# A nanobody against an Auriculariales DRBM domain-containing protein

The target was a DRBM domain-containing protein from Auriculariales, or possibly one domain of it.

Target sequence: MSALDHWVMTLNNYFQTPGRRSTNELQWTETLAGATWTATVEVERVGSFRGTGASRKAAREMAAQAAYTWLTTDRRPA

Starting nanobody, numbered sequentially rather than by an antibody scheme: QVQLQESGGGLVQAGGSLRLSCAASGYPISRLSVGWYRQAPGKEREFVAAIDRRGKTLYADSVKGRFTISRDNAKNTVYLQMNSLKPEDTAVYYCAAKEGAGSLDFYWGQGTQVTVSS

The predicted pose of the binder on its target:
């Protein structure tokens, strides 16, 4: 995986800052079918996000990336 | 208060296409980030695609390359073009909107059924 594959940590940190006013419970489900992992993260009050990959970690990173990207839509460029 | 209404669902053969519409009333859709979710029976409501106020898009991996989200602020409407449909795309599709980054308060439509037969 690339050096930028820290999306699970990024998603977790999003809910810690400034998530003091929200319920930020994340629930994970992972399954393996053949050679493909599927991970789903359910974000309370937002919905679920699915990722796939050749490993459990890769699937989780993809799901987290999707969730974080949606949660931070309209973020201004730095 | 914004109200969202989906339309364009129906029955389609695998490999076919549908275009869903999410029409907003009571508030300018130009001030909203809009997403599509889907829910199959017995499953959680799953994210499908989103478009922010600037037109930047995001897709679930399972639909990337097949679905295209777009917005038409003059018509107060967001669209989801669904191509190369598969039976696993069968679900009730909901549009949802939020006002900005960090918001967890979503406005939801009533849903439109999409059924893809094999």
């Amino acid at each position: 995986m690339s050096a930028l594959d820290h999306w699970v940590m990024t998603l977790n940190n999003y809910f810690q800052t400034p998530g003091r006013r929200s319920t930020n419970e994340l629930q994970w489900t992972e399954t393996l079918a053949g050679a493909t992992w599927t991970a789903t993260v359910e974000v309370e009050r937002v919905g679920s996000f699915r990722g796939t990959g050749a490993s459990r970690k890769a699937a989780r990173e993809m799901a987290a990336q999707a969730a974080y990207t949606w949660l931070t839509t309209d973020r201004r460029p730095a | 208060q914004v109200q969202l209404q989906e339309s364009g669902g129906g029955l389609v053969q695998a490999g076919g296409s549908l275009r869903l519409s999410c029409a907003a009333s009571g508030y300018p859709i130009s001030r909203l980030s809009v997403g599509w979710y889907r829910q199959a029976p017995g499953k959680e409501r799953e994210f499908v695609a989103a478009i922010d106020r600037r037109g930047k898009t995001l897709y679930a991996d399972s639909v990337k390359g097949r679905f295209t989200i777009s917005r038409d602020n003059a018509k107060n409407t967001v669209y989801l073009q669904m191509n190369s449909l598969k039976p696993e795309d069968t679900a009730v599709y909901y549009c949802a909107a939020k006002e900005g980054a960090g918001s967890l308060d979503f406005y939801w439509g009533q849903g439109t059924q999409v059924t893809v037969s094999s």

None of these binders was made or assayed, and all structures and binding effects are computed predictions.

## CDR1 and its neighbouring loops

In round 1, introducing S33Y+A50L into the binder lowered its predicted affinity for the target. Both mutations enlarged small side chains, in CDR1 and CDR2 respectively. Neither the starting design nor the variant could be placed reliably on the target, so no contact explained the loss.

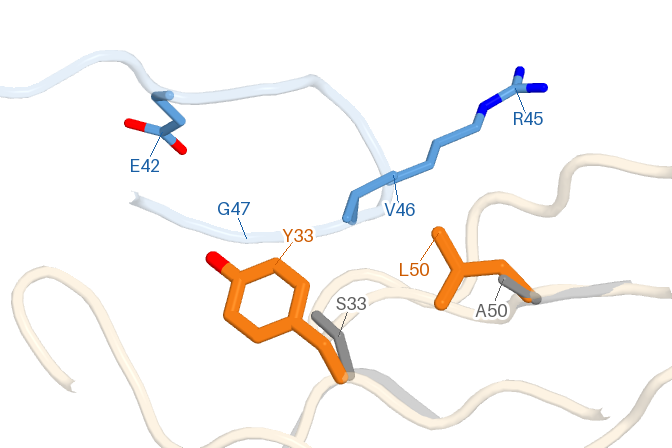
S33Y+A50L near target E42, R45, V46 and G47, with the old binder laid onto the new pose; old side chains are gray, new ones orange and target residues blue. Only one of the repeated predictions is pictured each time, with dashes for its possible hydrogen bonds; the text goes by what most predictions agree on, which may be fewer bonds.

Once S33W+D52H was adopted in round 2, the binder was expected to bind more loosely than the starting design. CDR1 received a bulky indole, and CDR2 exchanged a carboxylate for an imidazole. The binding geometry remained uncertain, and so did the cause.

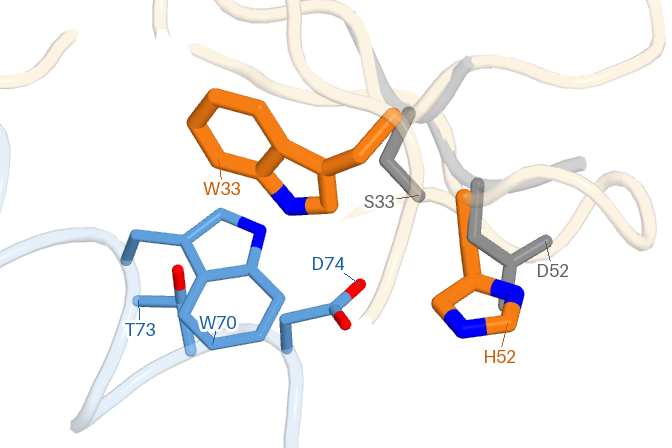
S33W+D52H near target W70, T73 and D74, with the old binder laid onto the new pose.

In round 3, the modelled complex with the binder bearing S33F+G102S was likely looser than with the running best. An aromatic residue again occupied binder position 33, this time alongside a serine in CDR3, and again there was no dependable arrangement to interpret.

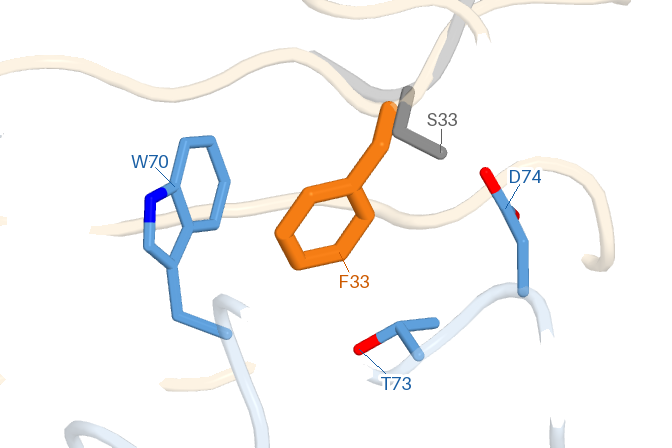
S33F with target W70, T73 and D74.

Round 4 set V34F+D52R against the running best, and the prediction was weaker binding. The pair enlarged a hydrophobic CDR1 residue and reversed a charge in CDR2, without giving the binder a clear place on the target.

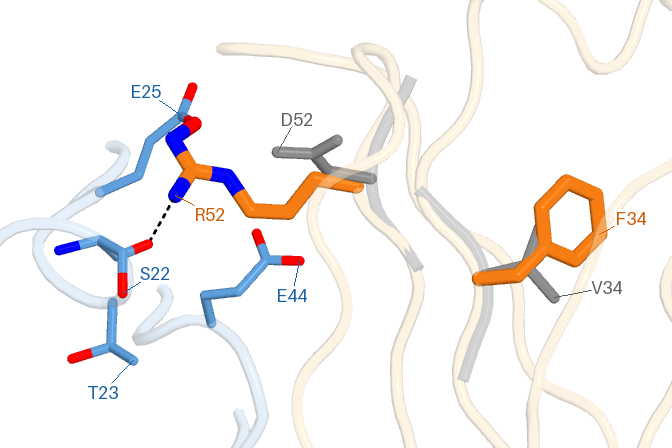
V34F+D52R near target S22, T23, E25 and E44, with the old binder laid onto the new pose.

With S33A+G35Y in round 5, the binder's computed hold on the target loosened. CDR1 lost a hydroxyl at one position and gained a large ring at another, but no trustworthy contacts emerged. The starting design was still the running best.

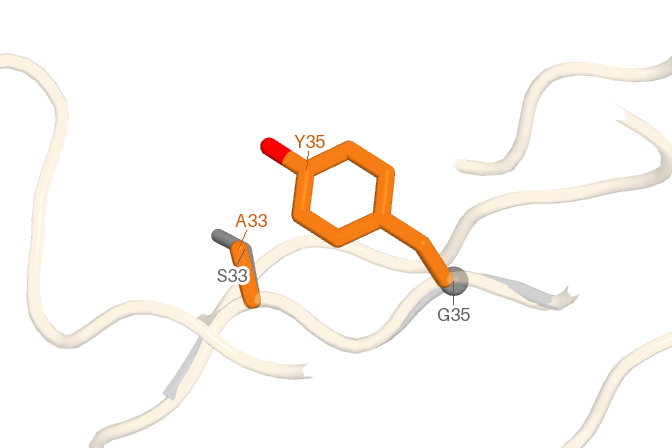
S33A+G35Y, with the old binder laid onto the new pose and no target residue near enough to draw.

## CDR3 and CDR1 around target R45, V46 and W70

In round 6, introducing G100R+F106L into CDR3 greatly raised the predicted affinity, and the variant became the running best. The binder now had a well-defined position, with its L106 resting against target V46, while its R100 made no lasting contact. Leucine may have suited that small hydrophobic partner better than a rigid phenyl ring, although the gain could not be assigned to either mutation alone.

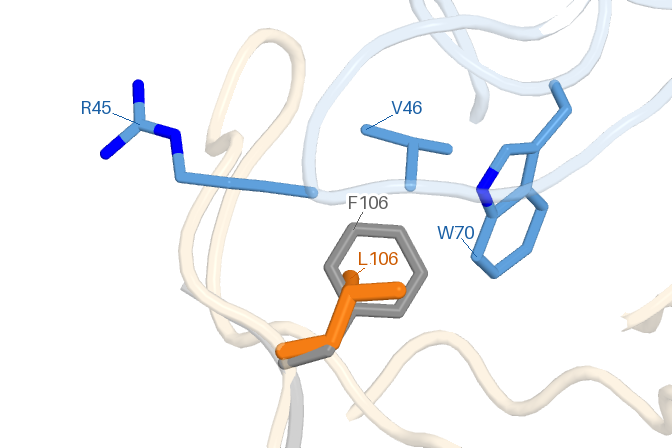
F106L with target R45, V46 and W70.

Once G35S+D105N was adopted in round 7, the binder was predicted to bind far more loosely. Binder D105 in CDR3 had formed a salt bridge with target R45, and G35 in CDR1 had grazed target W70; the variant had no reliable placement. Asparagine keeps the shape of aspartate but lacks its charge, so losing the ion pair was a plausible cause. Crowding by the serine could also have contributed.

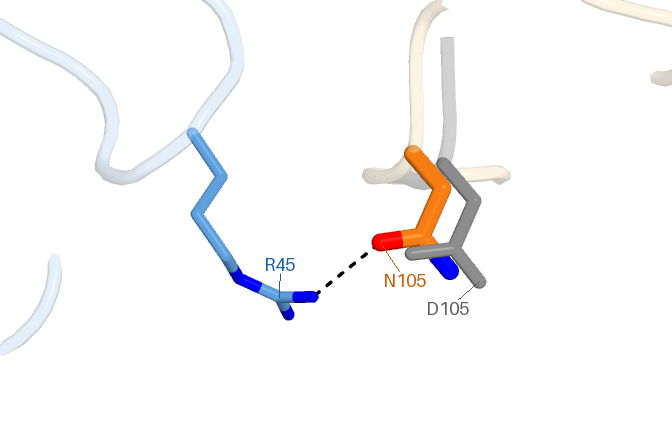
D105N with target R45.

In round 8, the modelled complex bearing S33G+L58P was likely looser than with the running best. Binder S33 had hydrogen-bonded to target D74, whereas glycine only brushed target W70, T73 and D74. In CDR2, L58 had lain against target T69 and W70, and proline kept only T69.

New packing appeared elsewhere, from binder Y37 and L106 onto target W70 and from binder D52 onto target T73. It apparently did not make up for the missing hydroxyl and hydrophobic surface, and both mutations were dropped.

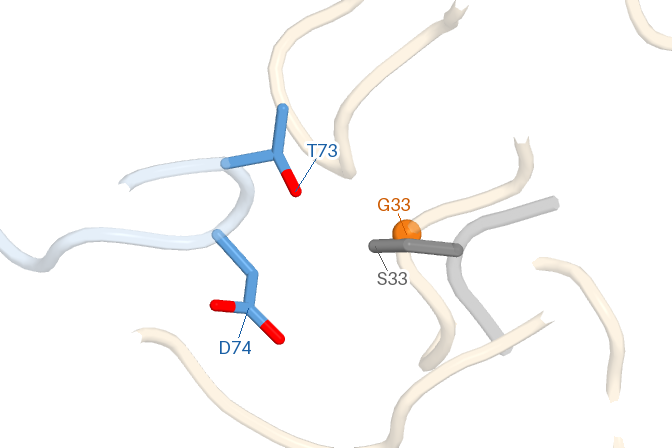
S33G with target T73 and D74.

Round 9 compared L32F+V34I with the running best: predicted binding was stronger, and both CDR1 mutations were carried forward. Binder position 32 had no persistent target contact before or after, and position 34 still only skimmed target W70. The contacts did not explain the gain, though the larger side chains may have steadied the loop from within.

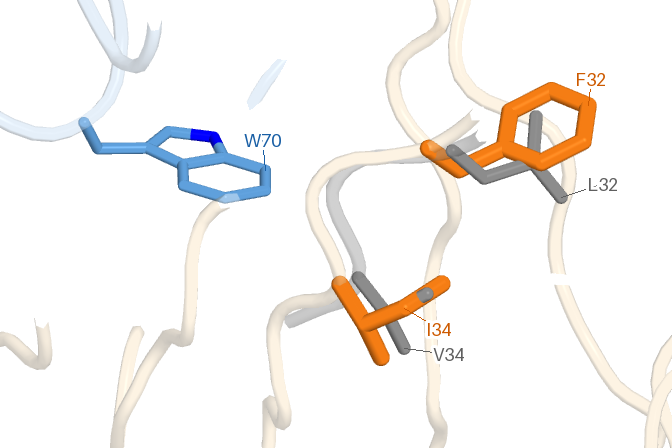
L32F+V34I with target W70.

With G102Y+S103P in round 10, the binder's computed hold tightened, and this CDR3 pair joined the running best. The backbone of binder G102 had hydrogen-bonded to target Y14 and to the backbone of target L71, yet the tyrosine found no steady partner. Binder P103 lightly touched target Y14, V46 and L71, where serine had made no regular contact.

Elsewhere, binder R100 settled against target D74, binder K98 lost its hydrogen bond to the target L71 backbone, and binder A101 left target T72 and R75. These contacts offered no clear reason for an improvement. Replacing glycine and adding proline both restrict a backbone, so a stiffer loop that cost less to order was one possible explanation.

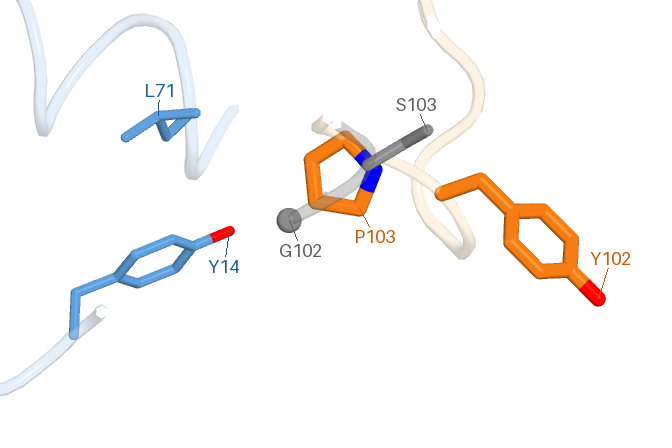
G102Y+S103P near target Y14 and L71, with the old binder laid onto the new pose.

## Target W70, T73 and D74 and the flanking contacts

In round 11, introducing D52V+K98A sharply lowered the predicted affinity. Binder D52 had packed against target T73 and D74, close to the latter's negative charge, so a neutral replacement might have seemed helpful. However, K98 in CDR3 had lain along target W70 and hydrogen-bonded to its backbone and to target T73, which alanine's methyl group could not reproduce. The variant lacked a defined position, suggesting that such losses outweighed any relief of repulsion.

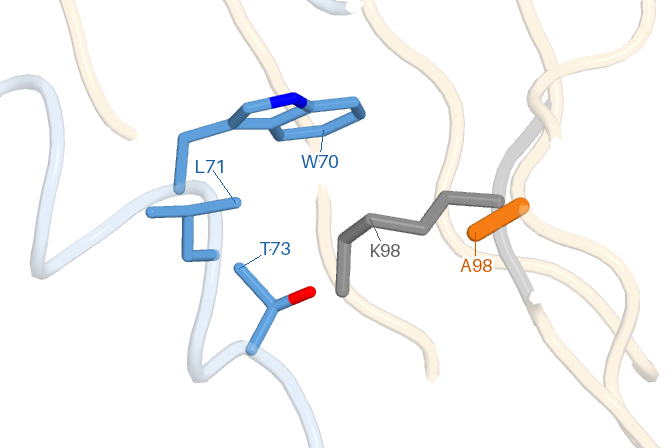
K98A near target W70, L71 and T73, with the variant laid onto the earlier pose.

Once R53E+L106M was adopted in round 12, the binder was expected to bind much more loosely. R53 in CDR2 had engaged target D74 through a salt bridge, packing and a backbone hydrogen bond, whereas glutamate scarcely reached it. Binder M106 kept the leucine's contact with target V46 and added target W70.

The binder's framework contacts also changed: Y37 traded its hydrogen bond to the target V46 backbone for packing against target G47 and F49, and binder F47 came away from target W70. Reversing the charge beside an aspartate seemed the likelier cause, although the methionine was not tried separately.

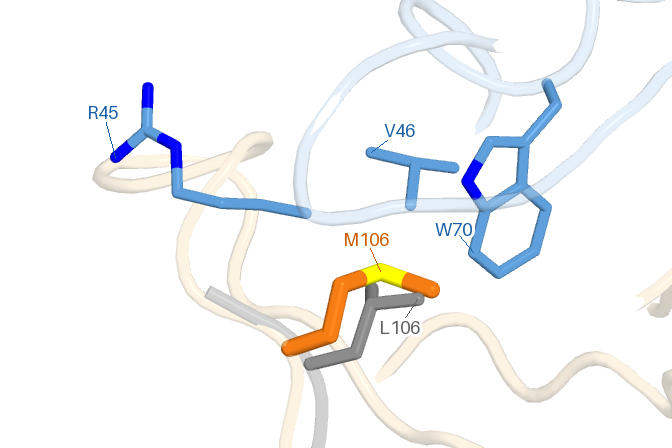
L106M with target R45, V46 and W70.

In round 13, the modelled complex bearing K98I+D105E was likely far looser than with the running best, and its geometry became uncertain. Isoleucine lacked the amino group with which binder K98 could hydrogen-bond to target W70 and T73. Glutamate preserved the charge of binder D105, but its extra length may have suited the salt bridge to target R45 less well.

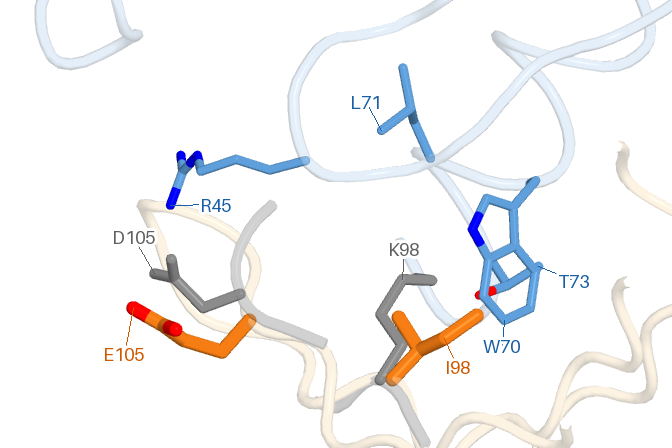
K98I+D105E near target R45, W70, L71 and T73, with the variant laid onto the earlier pose.

Round 14 set S33F+R53I against the running best, and predicted binding was much weaker. Binder S33 had nestled against target W70 while hydrogen-bonding to T73 and D74, and binder R53 had paired with the same aspartate. The variant could not be placed with confidence, perhaps because two hydrophobic side chains had replaced the partners of this polar patch.

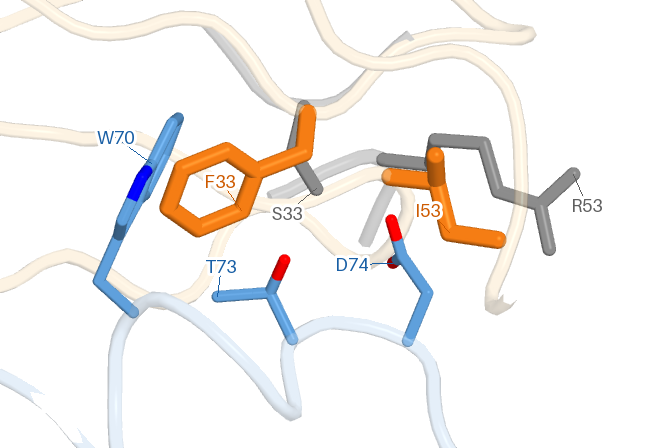
S33F+R53I near target W70, T73 and D74, with the variant laid onto the earlier pose.

With K98L+L104I in round 15, the binder's computed hold loosened greatly, and no dependable arrangement remained. Leucine offered hydrocarbon surface but could not supply the lysine's hydrogen bonds. Binder L104 had rested on target F15, a fit that different branching might have disturbed. Every replacement of binder K98 had now accompanied a large loss, though always with a second mutation.

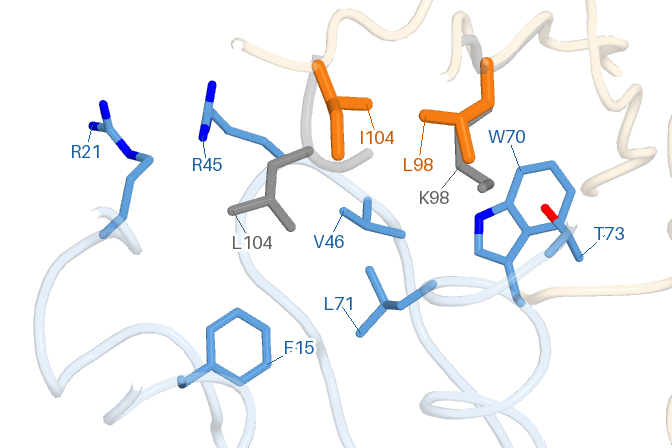
K98L+L104I near target residues including F15, W70, L71 and T73, with the variant laid onto the earlier pose.

In round 16, introducing A50Y+R100Y lowered the predicted affinity by a wide margin. Both tyrosines reached further: binder position 50 in CDR2 added target T69 and T73 to its contact with W70, and binder position 100 added target R75 to D74. Binder D52 also gained a hydrogen bond to target T73.

However, binder S33 lost its packing against target W70 and its hydrogen bond to T73. Binder Y37 again exchanged its bond to the target V46 backbone for contact with target G47 and F49. The added bulk may have pushed the binder out of a closer fit, and removing a positive charge beside target D74 may have added to the cost.

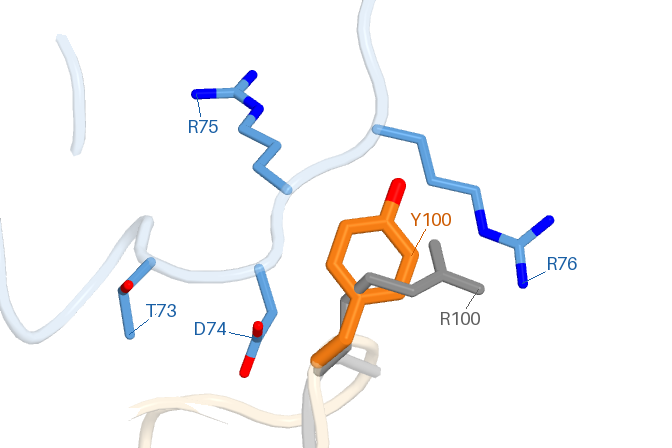
R100Y with target T73, D74, R75 and R76.

Once S33D+I34G was adopted in round 17, the binder was predicted to bind far more loosely, with no reliable position on the target. Aspartate put a negative charge where serine had hydrogen-bonded to target T73 and D74, probably inviting repulsion. Binder I34 had only grazed target W70, but removing its side chain could have unsettled CDR1.

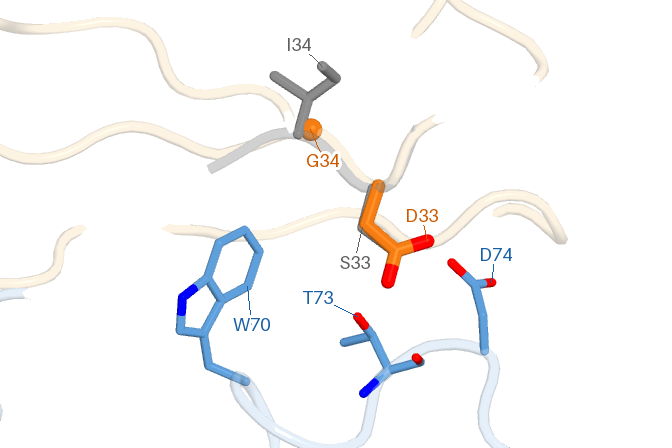
S33D+I34G near target W70, T73 and D74, with the variant laid onto the earlier pose.

## The whole interface

The best design overall came from round 10 and carried L32F+V34I+G100R+G102Y+S103P+F106L. It was predicted to bind far better than the starting design, through a confidently modelled interface.

Final sequence: QVQLQESGGGLVQAGGSLRLSCAASGYPISRFSIGWYRQAPGKEREFVAAIDRRGKTLYADSVKGRFTISRDNAKNTVYLQMNSLKPEDTAVYYCAAKERAYPLDLYWGQGTQVTVSS

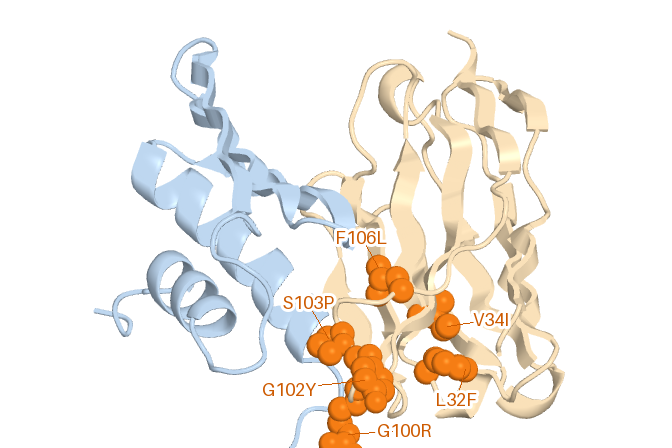
The final complex, with the target pale blue, the binder pale orange and side chains that differ from the start as orange spheres.

The predictions favored a binder that surrounded target W70 and offered polar partners to target T73 and D74. On the binder, this meant a small hydroxyl side chain at 33, a small residue at 50, arginine at 53, leucine at 58 and lysine at 98, with R100 also lying against target D74. CDR3 extended the site with an aspartate at 105 for target R45 and leucines at 104 and 106 for target F15 and V46. The binder pairs F32 with I34 and Y102 with P103 were favored despite little direct contact, possibly for shaping the loops.

The framework, which was never mutated, also carried part of the modelled interface. Binder Y37 and F47 met target W70, binder R45 and F47 made backbone hydrogen bonds with target S48, and binder E46 formed a salt bridge with target R50.

The predictions disfavored binders with bulk at 33 or 50, new acids facing target D74, a nonpolar residue at 98, or a replacement for D105. Because mutations always came in pairs, each single-position preference remains an inference. Broader contact alone did not bring tighter predicted binding, and the favored designs kept the hydrogen bonds and charge pairing around target W70, T73 and D74.